# Fitting an antibody to a helix and loop surface on an XRE-family regulator

A surface that mixes glutamates, glutamines and exposed backbone with a few aliphatic side chains poses an awkward chemical problem. A binder has to cover the nonpolar patches while replacing the hydrogen bonds that the polar groups would otherwise make with water. Here the surface belongs to a Pseudomonadota transcriptional regulator with an XRE-family helix-turn-helix domain, and the binder is an antibody Fv.

Target sequence: MHITRSQPPHGMAISDDERAFFIALGGRIAQQRKAQAITQVELAEHLGVSQQAMNSFEKGRRRVPVSLLPVIAQTLQTTLDALVAQDAAPAPTATPKKRGPQKKIRQQIEQIEALPPAKQRAIAQVLDSMLAS

Starting Fv: VH: EVKLVESGGGLVKPGGSLKLSCAASGFTISLFGMSWVRQTADKRLEWVASINPDDTTSYSGSVKGRFTISRDIARNILYLQMSSLRSEDTAMYYCARSMLLSGVLNYWGQGTLVTVSA VL: DVVVTQTPLSLPVSLGDQASISCRSSQSLLNSNGNNLLEWYLQKPGQSPKLLIYKASNRYSGVPDRFSGSGSGTDFTLKISRVEAEDLGVYYCFQSSQFPYTFGGGTKLEIK

Folding the sequences together gives this model.
């Protein structure tokens, strides 16, 4: 299971910011998966990837394909915003142990969750196109 | 941690009704298939009913038309409404959660006892 | 309805023995994706059933590797390579291929 890319477009090296993004994204996926008591094997099987790929996604060692993000969000009943948020720092004085924000796109994800898998995949393709900009 | 806690069992006369509840915590009930399974005194297990994330329901032939599975997503509770109870409905009733998109029951509650006796 | 039949109904063993439990289905449990929709559960005394094996051969998380499932279509086997005291209880096979879902009659694993 692998990223099929040979190199970044324009010949640019992968930035520390991109690496940090995927580490944070993978950590949120793992957190949300555990919150639903879903094993890494179970989620991997559901997404059609190997456990090794899923582990690499969750540890940020491999980029999560954008096409998987809507399906992951649907599966875990979370939002795309919650998965990709980079500025989700705690409240200003937050004792670092306290948070509790909620999300809004979840209602749309719930509608997607009620659809047959083929329609869900079609919606994911549209979302990939929109998010790739 | 996942917990499934059944309640509402008790003693009821034939022809009577009961409503069982299963309070779920540690996961979001709307994400998974949920089932009721019962165990009679001879230790046989019988699948009773299931409800899928899309709200489709299925019932065993022995309870169809008499039992209704439902859920309250906001409260994270699964229900089994039982009507026209018979002595053969006497059993320990378990609530169970499925693995994603399957009938594989990977979490079970501790059960609630229903006794149907004159 | 799909009938699943377990044998034996009682299986006395000594600790350390190999144990083998058979489950036979009246219809094939193989789905169009090549998966055998047959599960194994263990109910220890005083406890609820717990999942051991799904899709005939996949060990569930946390299940020791002395448990193995095999078989395809209509004939399935659960093997325990070296029985430990914690393995005692009643084993059930379960088909989730067709409604109504059905359990086998159970196999009690007990000490000789």
């Amino acid at each position: 299971m692998h990223i099929t890319r040979s190199q970044p477009p324009h010949g640019m090296a992968i930035s520390d910011d991109e690496r940090a993004f995927f580490i944070a994204l993978g950590g949120r996926i793992a957190q949300q998966r555990k919150a639903q008591a879903i094993t890494q094997v179970e989620l991997a099987e559901h997404l059609g990837v190997s456990q090794q790929a899923m582990n690499s996604f969750e540890k940020g060692r491999r980029r999560v394909p954008v096409s998987l993000l809507p399906v992951i969000a649907q599966t875990l009943q979370t939002t795309l915003d919650a998965l990709v948020a980079q500025d989700a720092a705690p409240a200003p004085t937050a004792t670092p142990k306290k948070r509790g924000p909620q999300k809004k796109i979840r209602q749309q994800i719930e509608q997607i969750e009620a659809l047959p898998p083929a329609k869900q995949r079609a919606i994911a393709q549209v979302l990939d196109s929109m998010l790739a900009s | 941690e996942v917990k499934l806690v059944e309640s509402g069992g008790g003693l009821v006369k034939p022809g009577g009704s009961l409503k069982l509840s299963c309070a779920a915590s540690g996961f979001t009930i709307s994400l998974f298939g949920m089932s009721w399974v019962r165990q009679t005194a001879d230790k046989r297990l019988e699948w009773v009913a299931s409800i899928n994330p899309d709200d489709t329901t299925s019932y065993s032939g022995s309870v169809k038309g008499r039992f209704t599975i439902s859920r309250d997503i906001a409260r994270n509770i699964l229900y089994l409404q039982m009507s026209s109870l018979r002595s053969e409905d006497t059993a320990m009733y378990y609530c169970a959660r499925s693995m994603l998109l399957s009938g594989v029951l990977n979490y079970w509650g501790q059960g609630t006892l229903v006794t149907v006796s004159a | 309805d799909v009938v699943v039949t377990q044998t034996p109904l009682s299986l006395p063993v000594s600790l350390g023995d190999q144990a083998s439990i058979s489950c036979r289905s009246s219809q094939s449990l193989l789905n169009s994706n090549g998966n055998n929709l047959l599960e194994w559960y263990l109910q220890k005394p005083g406890q609820s059933p717990k999942l051991l094996i799904y899709k005939a051969s996949n060990r569930y998380s946390g299940v020791p590797d002395r448990f193995s499932g095999s078989g395809s279509g209509t004939d399935f086997t659960l093997k325990i390579s070296r029985v430990e005291a914690e393995d005692l209880g009643v084993y059930y096979c379960f088909q989730s291929s067709q409604f109504p879902y059905t359990f086998g009659g159970g196999t009690k694993l007990e000490i000789k």

All structures and binding effects described here are computed and would need testing at the bench. Numbering runs sequentially along each chain and follows no antibody scheme. Binder residues carry a VH or VL label.

In the starting model, CDR-H1 lies against target Gln36, Ile38, Leu76 and Gln77. CDR-H3 reaches from the target backbone at Gln36 and Ala37 to the helix bearing Glu42 and His46, while VL Tyr54 hydrogen-bonds to target Glu45.

## Round 1: VH M99Y

VH M99Y scores far below the starting design, which remains the running best. The methionine, in CDR-H3, rests against target Glu42. With tyrosine there is no reliable model of the complex, so its contacts cannot be read. A rigid ring may be harder than a flexible chain to accommodate in this sequence context.

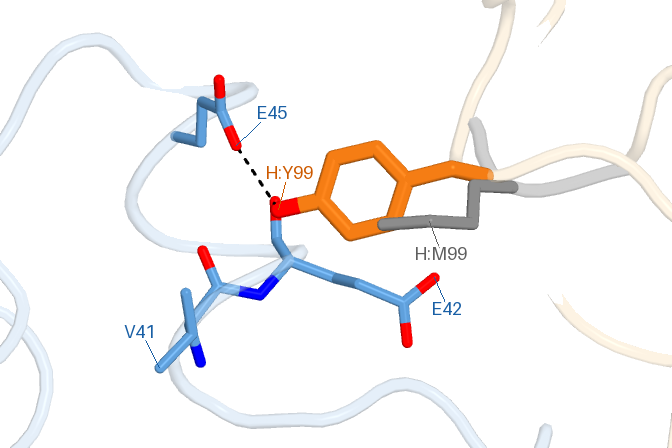
VH M99Y near target Val41, Glu42 and Glu45, with the old side chain gray, the new one orange and target residues blue. Throughout, dashed lines are the polar contacts of just the one model drawn; only those that persist from model to model count as bonds in the text.

## Round 2: VH G26D and L31V

Together, VH G26D and L31V leave predicted binding about unchanged, and neither is kept. In CDR-H1, VH Asp26 only grazes target Ala35, Gln36 and Ala37, as the glycine does. VH Leu31 lies against target Gln36, Leu76 and Gln77, whereas the shorter valine retains only Gln77. VH Tyr107 also loses its packing against target Ala37. Either these contacts are worth little or something in the pair compensates.

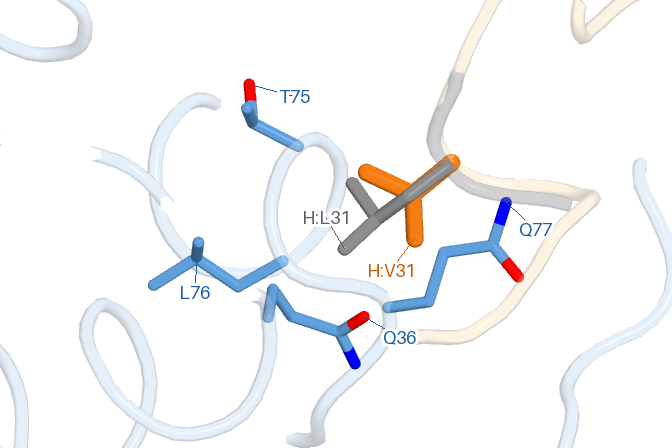
VH L31V beside target Gln36, Leu76 and Gln77, with the old binder superimposed on the new pose.

## Round 3: VH T28E

VH T28E is predicted to destabilize the complex severely and is dropped. This CDR-H1 threonine hydrogen-bonds to target Gln36 through both backbone and side chain, and the glutamate variant cannot be placed with confidence. A long carboxylate is probably a poor substitute for a hydroxyl held close to the main chain.

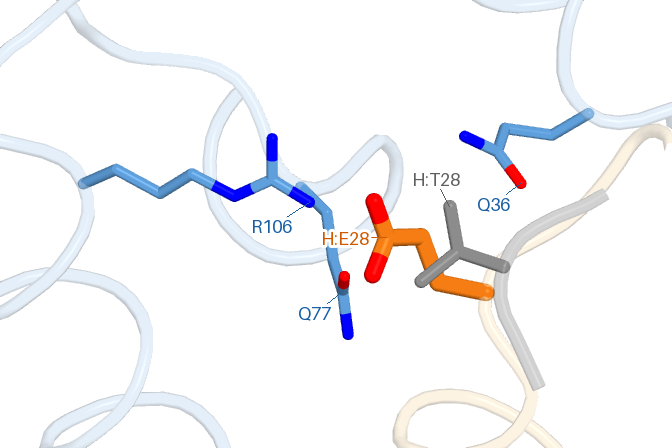
VH T28E overlaid on the earlier pose, with target Gln36, Gln77 and Arg106.

## Round 4: VH L31I

With VH L31I, the Fv is predicted to bind much more tightly and becomes the running best. Isoleucine meets the same target residues as leucine: Gln36, Leu76 and Gln77. Next door, VH Ser30 gains a backbone hydrogen bond to target Gln77, while VH Tyr107 gives up its packing against target Ala37.

Isoleucine keeps leucine's volume but branches nearer the backbone, which may settle CDR-H1 into a better fit. Valine branches there too and brings no gain alongside VH G26D, so reach probably matters as well.

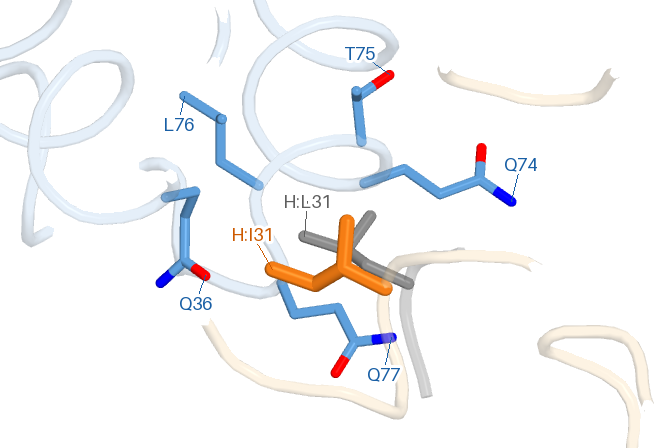
VH L31I among target Gln36, Gln74, Thr75, Leu76 and Gln77.

## Round 5: VH M99Y and L101G

The pair VH M99Y and L101G outperforms the running best in silico, and both mutations are carried forward. VH Tyr99 preserves the methionine's packing against target Glu42 and adds a hydrogen bond to Glu45, whose carboxylate is a natural partner for a phenolic hydroxyl. VH Gly101 gives up most of the leucine's contact with target His46, while VH Leu100 now also reaches target Leu43.

The same tyrosine fares badly in round 1. Glycine may give CDR-H3 the room or flexibility to seat it, but VH Ile31 is also new since then, and neither mutation in the pair can be credited alone.

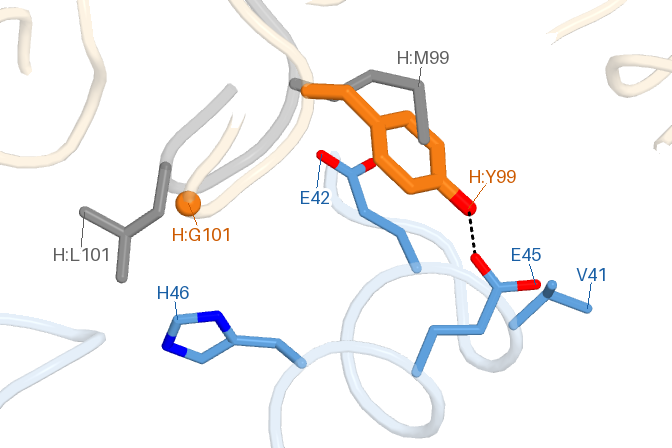
VH M99Y and L101G with target Val41, Glu42, Glu45 and His46.

## Round 6: VH T28V and Y107G

Combining VH T28V with Y107G gives much weaker predicted binding, so the running best stands. No dependable pose emerges. Valine has roughly threonine's shape but lacks the hydroxyl that bonds to target Gln36, a plausible cost given round 3. However, VH Tyr107, which only brushes target Ala37, may help support CDR-H3, so either mutation could be responsible.

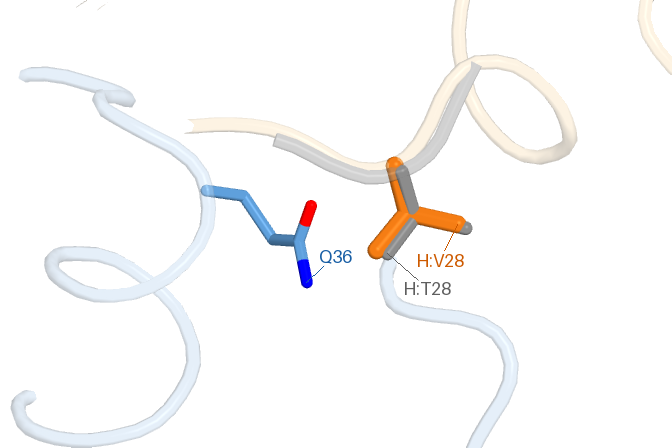
VH T28V beside target Gln36, with the variant superimposed on the earlier pose.

## Round 7: VH D54K

VH D54K scores about level with the running best and is not retained. The CDR-H2 aspartate has no persistent target contact, and the lysine only skims target Gln74. Tolerance of a charge reversal suggests that this side chain faces mostly solvent.

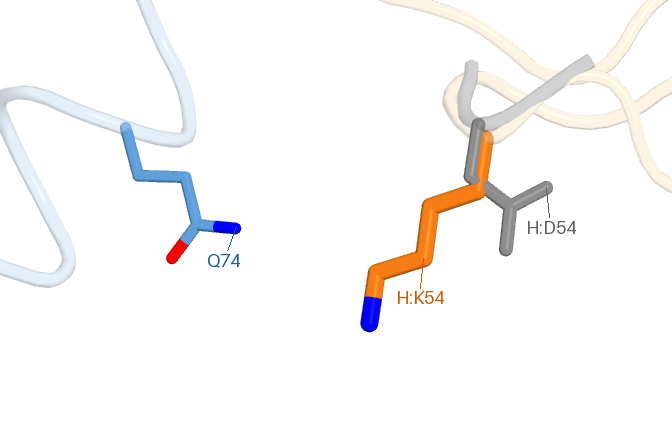
VH D54K and target Gln74.

## Round 8: VH L100Y

VH L100Y underperforms badly in silico and is discarded. This CDR-H3 leucine nestles among target Ile38, Glu42, Leu43, His46 and Thr75, with its backbone hydrogen-bonded to Glu42. The tyrosine variant has no trustworthy pose. Its long, flat ring probably does not suit a hollow that accepts a compact aliphatic group.

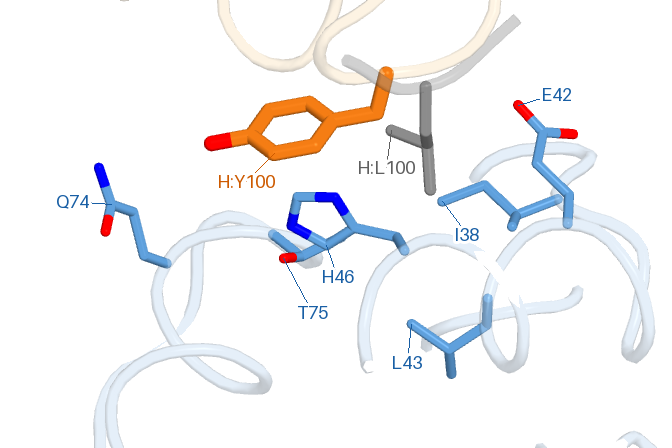
VH L100Y with target Ile38, Glu42, Leu43, His46 and Thr75.

## Round 9: VH G26L and F32W

The double mutation VH G26L and F32W is predicted to bind far more weakly and is set aside. In the running best, VH Phe32 lies against target Gln36 and Ile38, and VH Gly26 sits at the rim near target Ala35 to Ala37. The variant's placement is uncertain. Tryptophan may crowd the interface, or leucine may disturb the start of CDR-H1, and this round cannot separate the two.

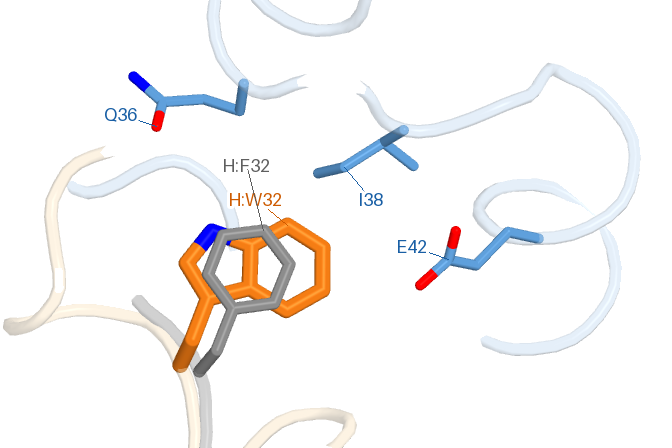
VH F32W laid over the earlier pose, with target Gln36, Ile38 and Glu42.

## Round 10: VH N52D

VH N52D scores far below the running best and is not kept. Neither asparagine nor aspartate at this CDR-H2 position makes a lasting contact with the target, so the contacts do not explain the loss. An indirect effect of charge or loop shape is possible.

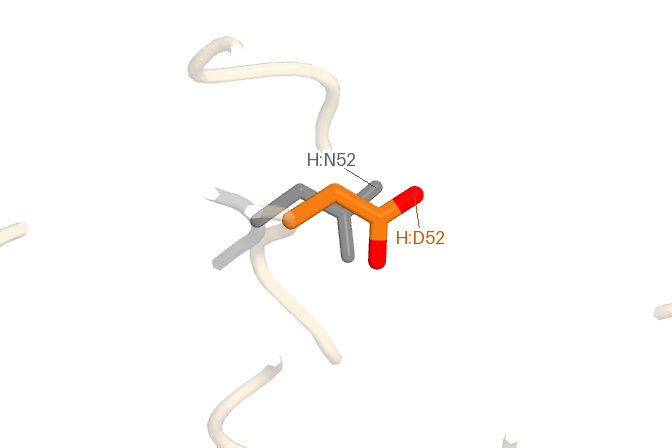
VH N52D, with no target residue near enough to draw.

## Round 11: VH F27T and R97M

A large predicted destabilization follows VH F27T and R97M, and the running best is unchanged. VH Phe27 ordinarily presses against target Gln36, while VH Arg97, at the base of CDR-H3, hydrogen-bonds to the target backbone at Gln36 and Ala37. The variant yields no convincing complex. Methionine cannot donate those bonds and threonine offers much less surface than a phenyl ring, so either loss could matter.

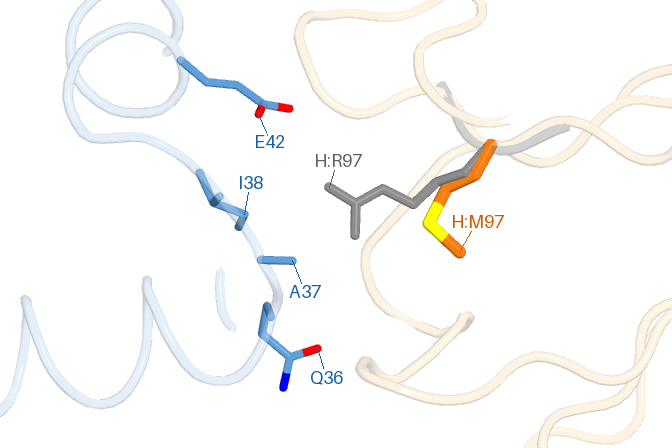
VH R97M superimposed on the earlier pose, with target Gln36, Ala37, Ile38 and Glu42.

## Round 12: VH L100M and Y107N

In silico, VH L100M with Y107N underperforms by a wide margin, and both are dropped. Methionine keeps the backbone bond to target Glu42 and most of the leucine's packing, but loses target Leu43. VH Asn107 loses the tyrosine's faint touch on target Ala37. These are small changes for so large a fall. Poorer filling of the hollow or weaker support for CDR-H3 could contribute.

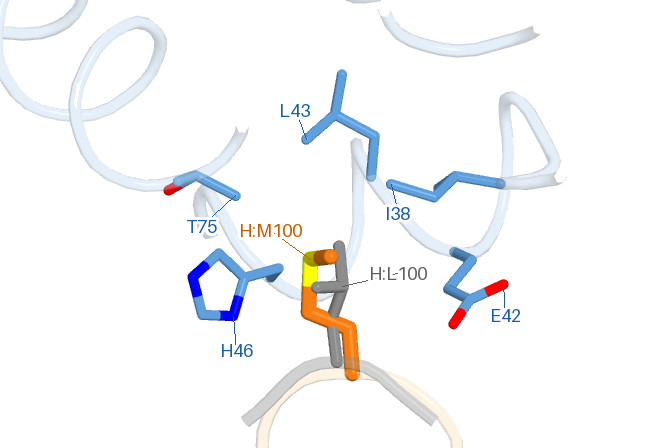
VH L100M among target Ile38, Glu42, Leu43, His46 and Thr75.

## Round 13: VH I31W

VH I31W is predicted to weaken binding greatly, so isoleucine stays. Its packing against target Gln36, Leu76 and Gln77 gives way to a complex too uncertain to interpret. This position accommodates leucine, valine and isoleucine, which suggests that an indole is simply too big.

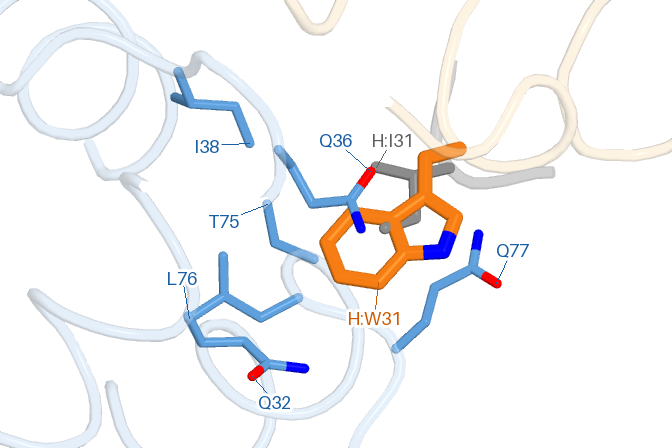
VH I31W with target Gln32, Gln36, Ile38, Thr75, Leu76 and Gln77.

## Round 14: VH L100E

VH L100E falls far below the running best in the predictions and is rejected. No well-defined pose remains. Glutamate would put a charge where leucine meets target Ile38 and Leu43, close to the acidic Glu42, so desolvation and repulsion are both likely penalties.

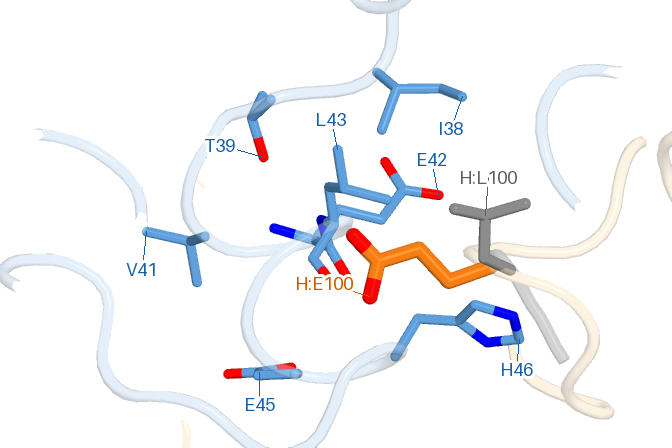
VH L100E overlaid on the earlier pose, with target residues including Ile38, Glu42, Leu43 and His46.

## Round 15: VH D55G

VH D55G makes no appreciable difference to predicted binding and is not adopted. Neither residue holds a steady contact with the target, consistent with this CDR-H2 side chain lying outside the interface.

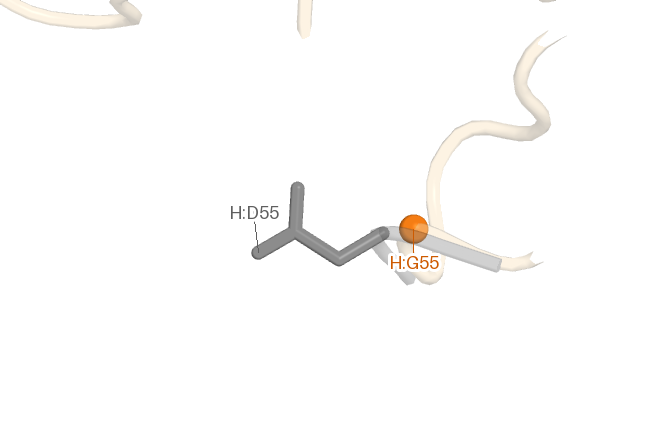
VH D55G, with no target residue within drawing distance.

## What the predictions favor

The best design overall carries VH L31I, M99Y and L101G. It is predicted to bind much more tightly than the starting Fv, with a confidently modelled interface.

Final Fv: VH: EVKLVESGGGLVKPGGSLKLSCAASGFTISIFGMSWVRQTADKRLEWVASINPDDTTSYSGSVKGRFTISRDIARNILYLQMSSLRSEDTAMYYCARSYLGSGVLNYWGQGTLVTVSA VL: DVVVTQTPLSLPVSLGDQASISCRSSQSLLNSNGNNLLEWYLQKPGQSPKLLIYKASNRYSGVPDRFSGSGSGTDFTLKISRVEAEDLGVYYCFQSSQFPYTFGGGTKLEIK

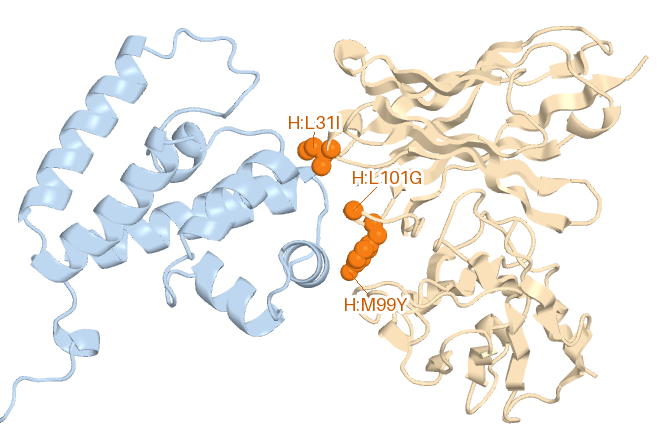
The final complex, with the target pale blue, the binder pale orange and side chains that differ from the start as orange spheres.

Around target Gln36 and Gln77, the predictions favor hydrogen bonds backed by close packing. VH Thr28 and Ser30 supply small hydroxyl groups, VH Arg97 bonds to the target backbone, and VH Phe27 and Phe32 provide aromatic surface. VH position 31 suits a medium aliphatic side chain, with isoleucine the best of those tried.

Along the target helix from Glu42 to His46, they favor leucine at VH position 100 to fill the hollow, with VH Tyr99 and VL Tyr54 offering hydroxyls to target Glu45. VH Tyr99 is favored only in the company of VH Ile31 and Gly101.

The predictions argue against large rings at VH positions 31 and 100, and against acidic residues at VH positions 28, 52 and 100. Replacing VH Phe27, Phe32, Arg97 or Tyr107 also looks risky, although that evidence comes only from paired mutations. The best-scoring binder gives this target closely fitting aliphatic side chains for its nonpolar patches and hydrogen-bond partners for the polar groups around them.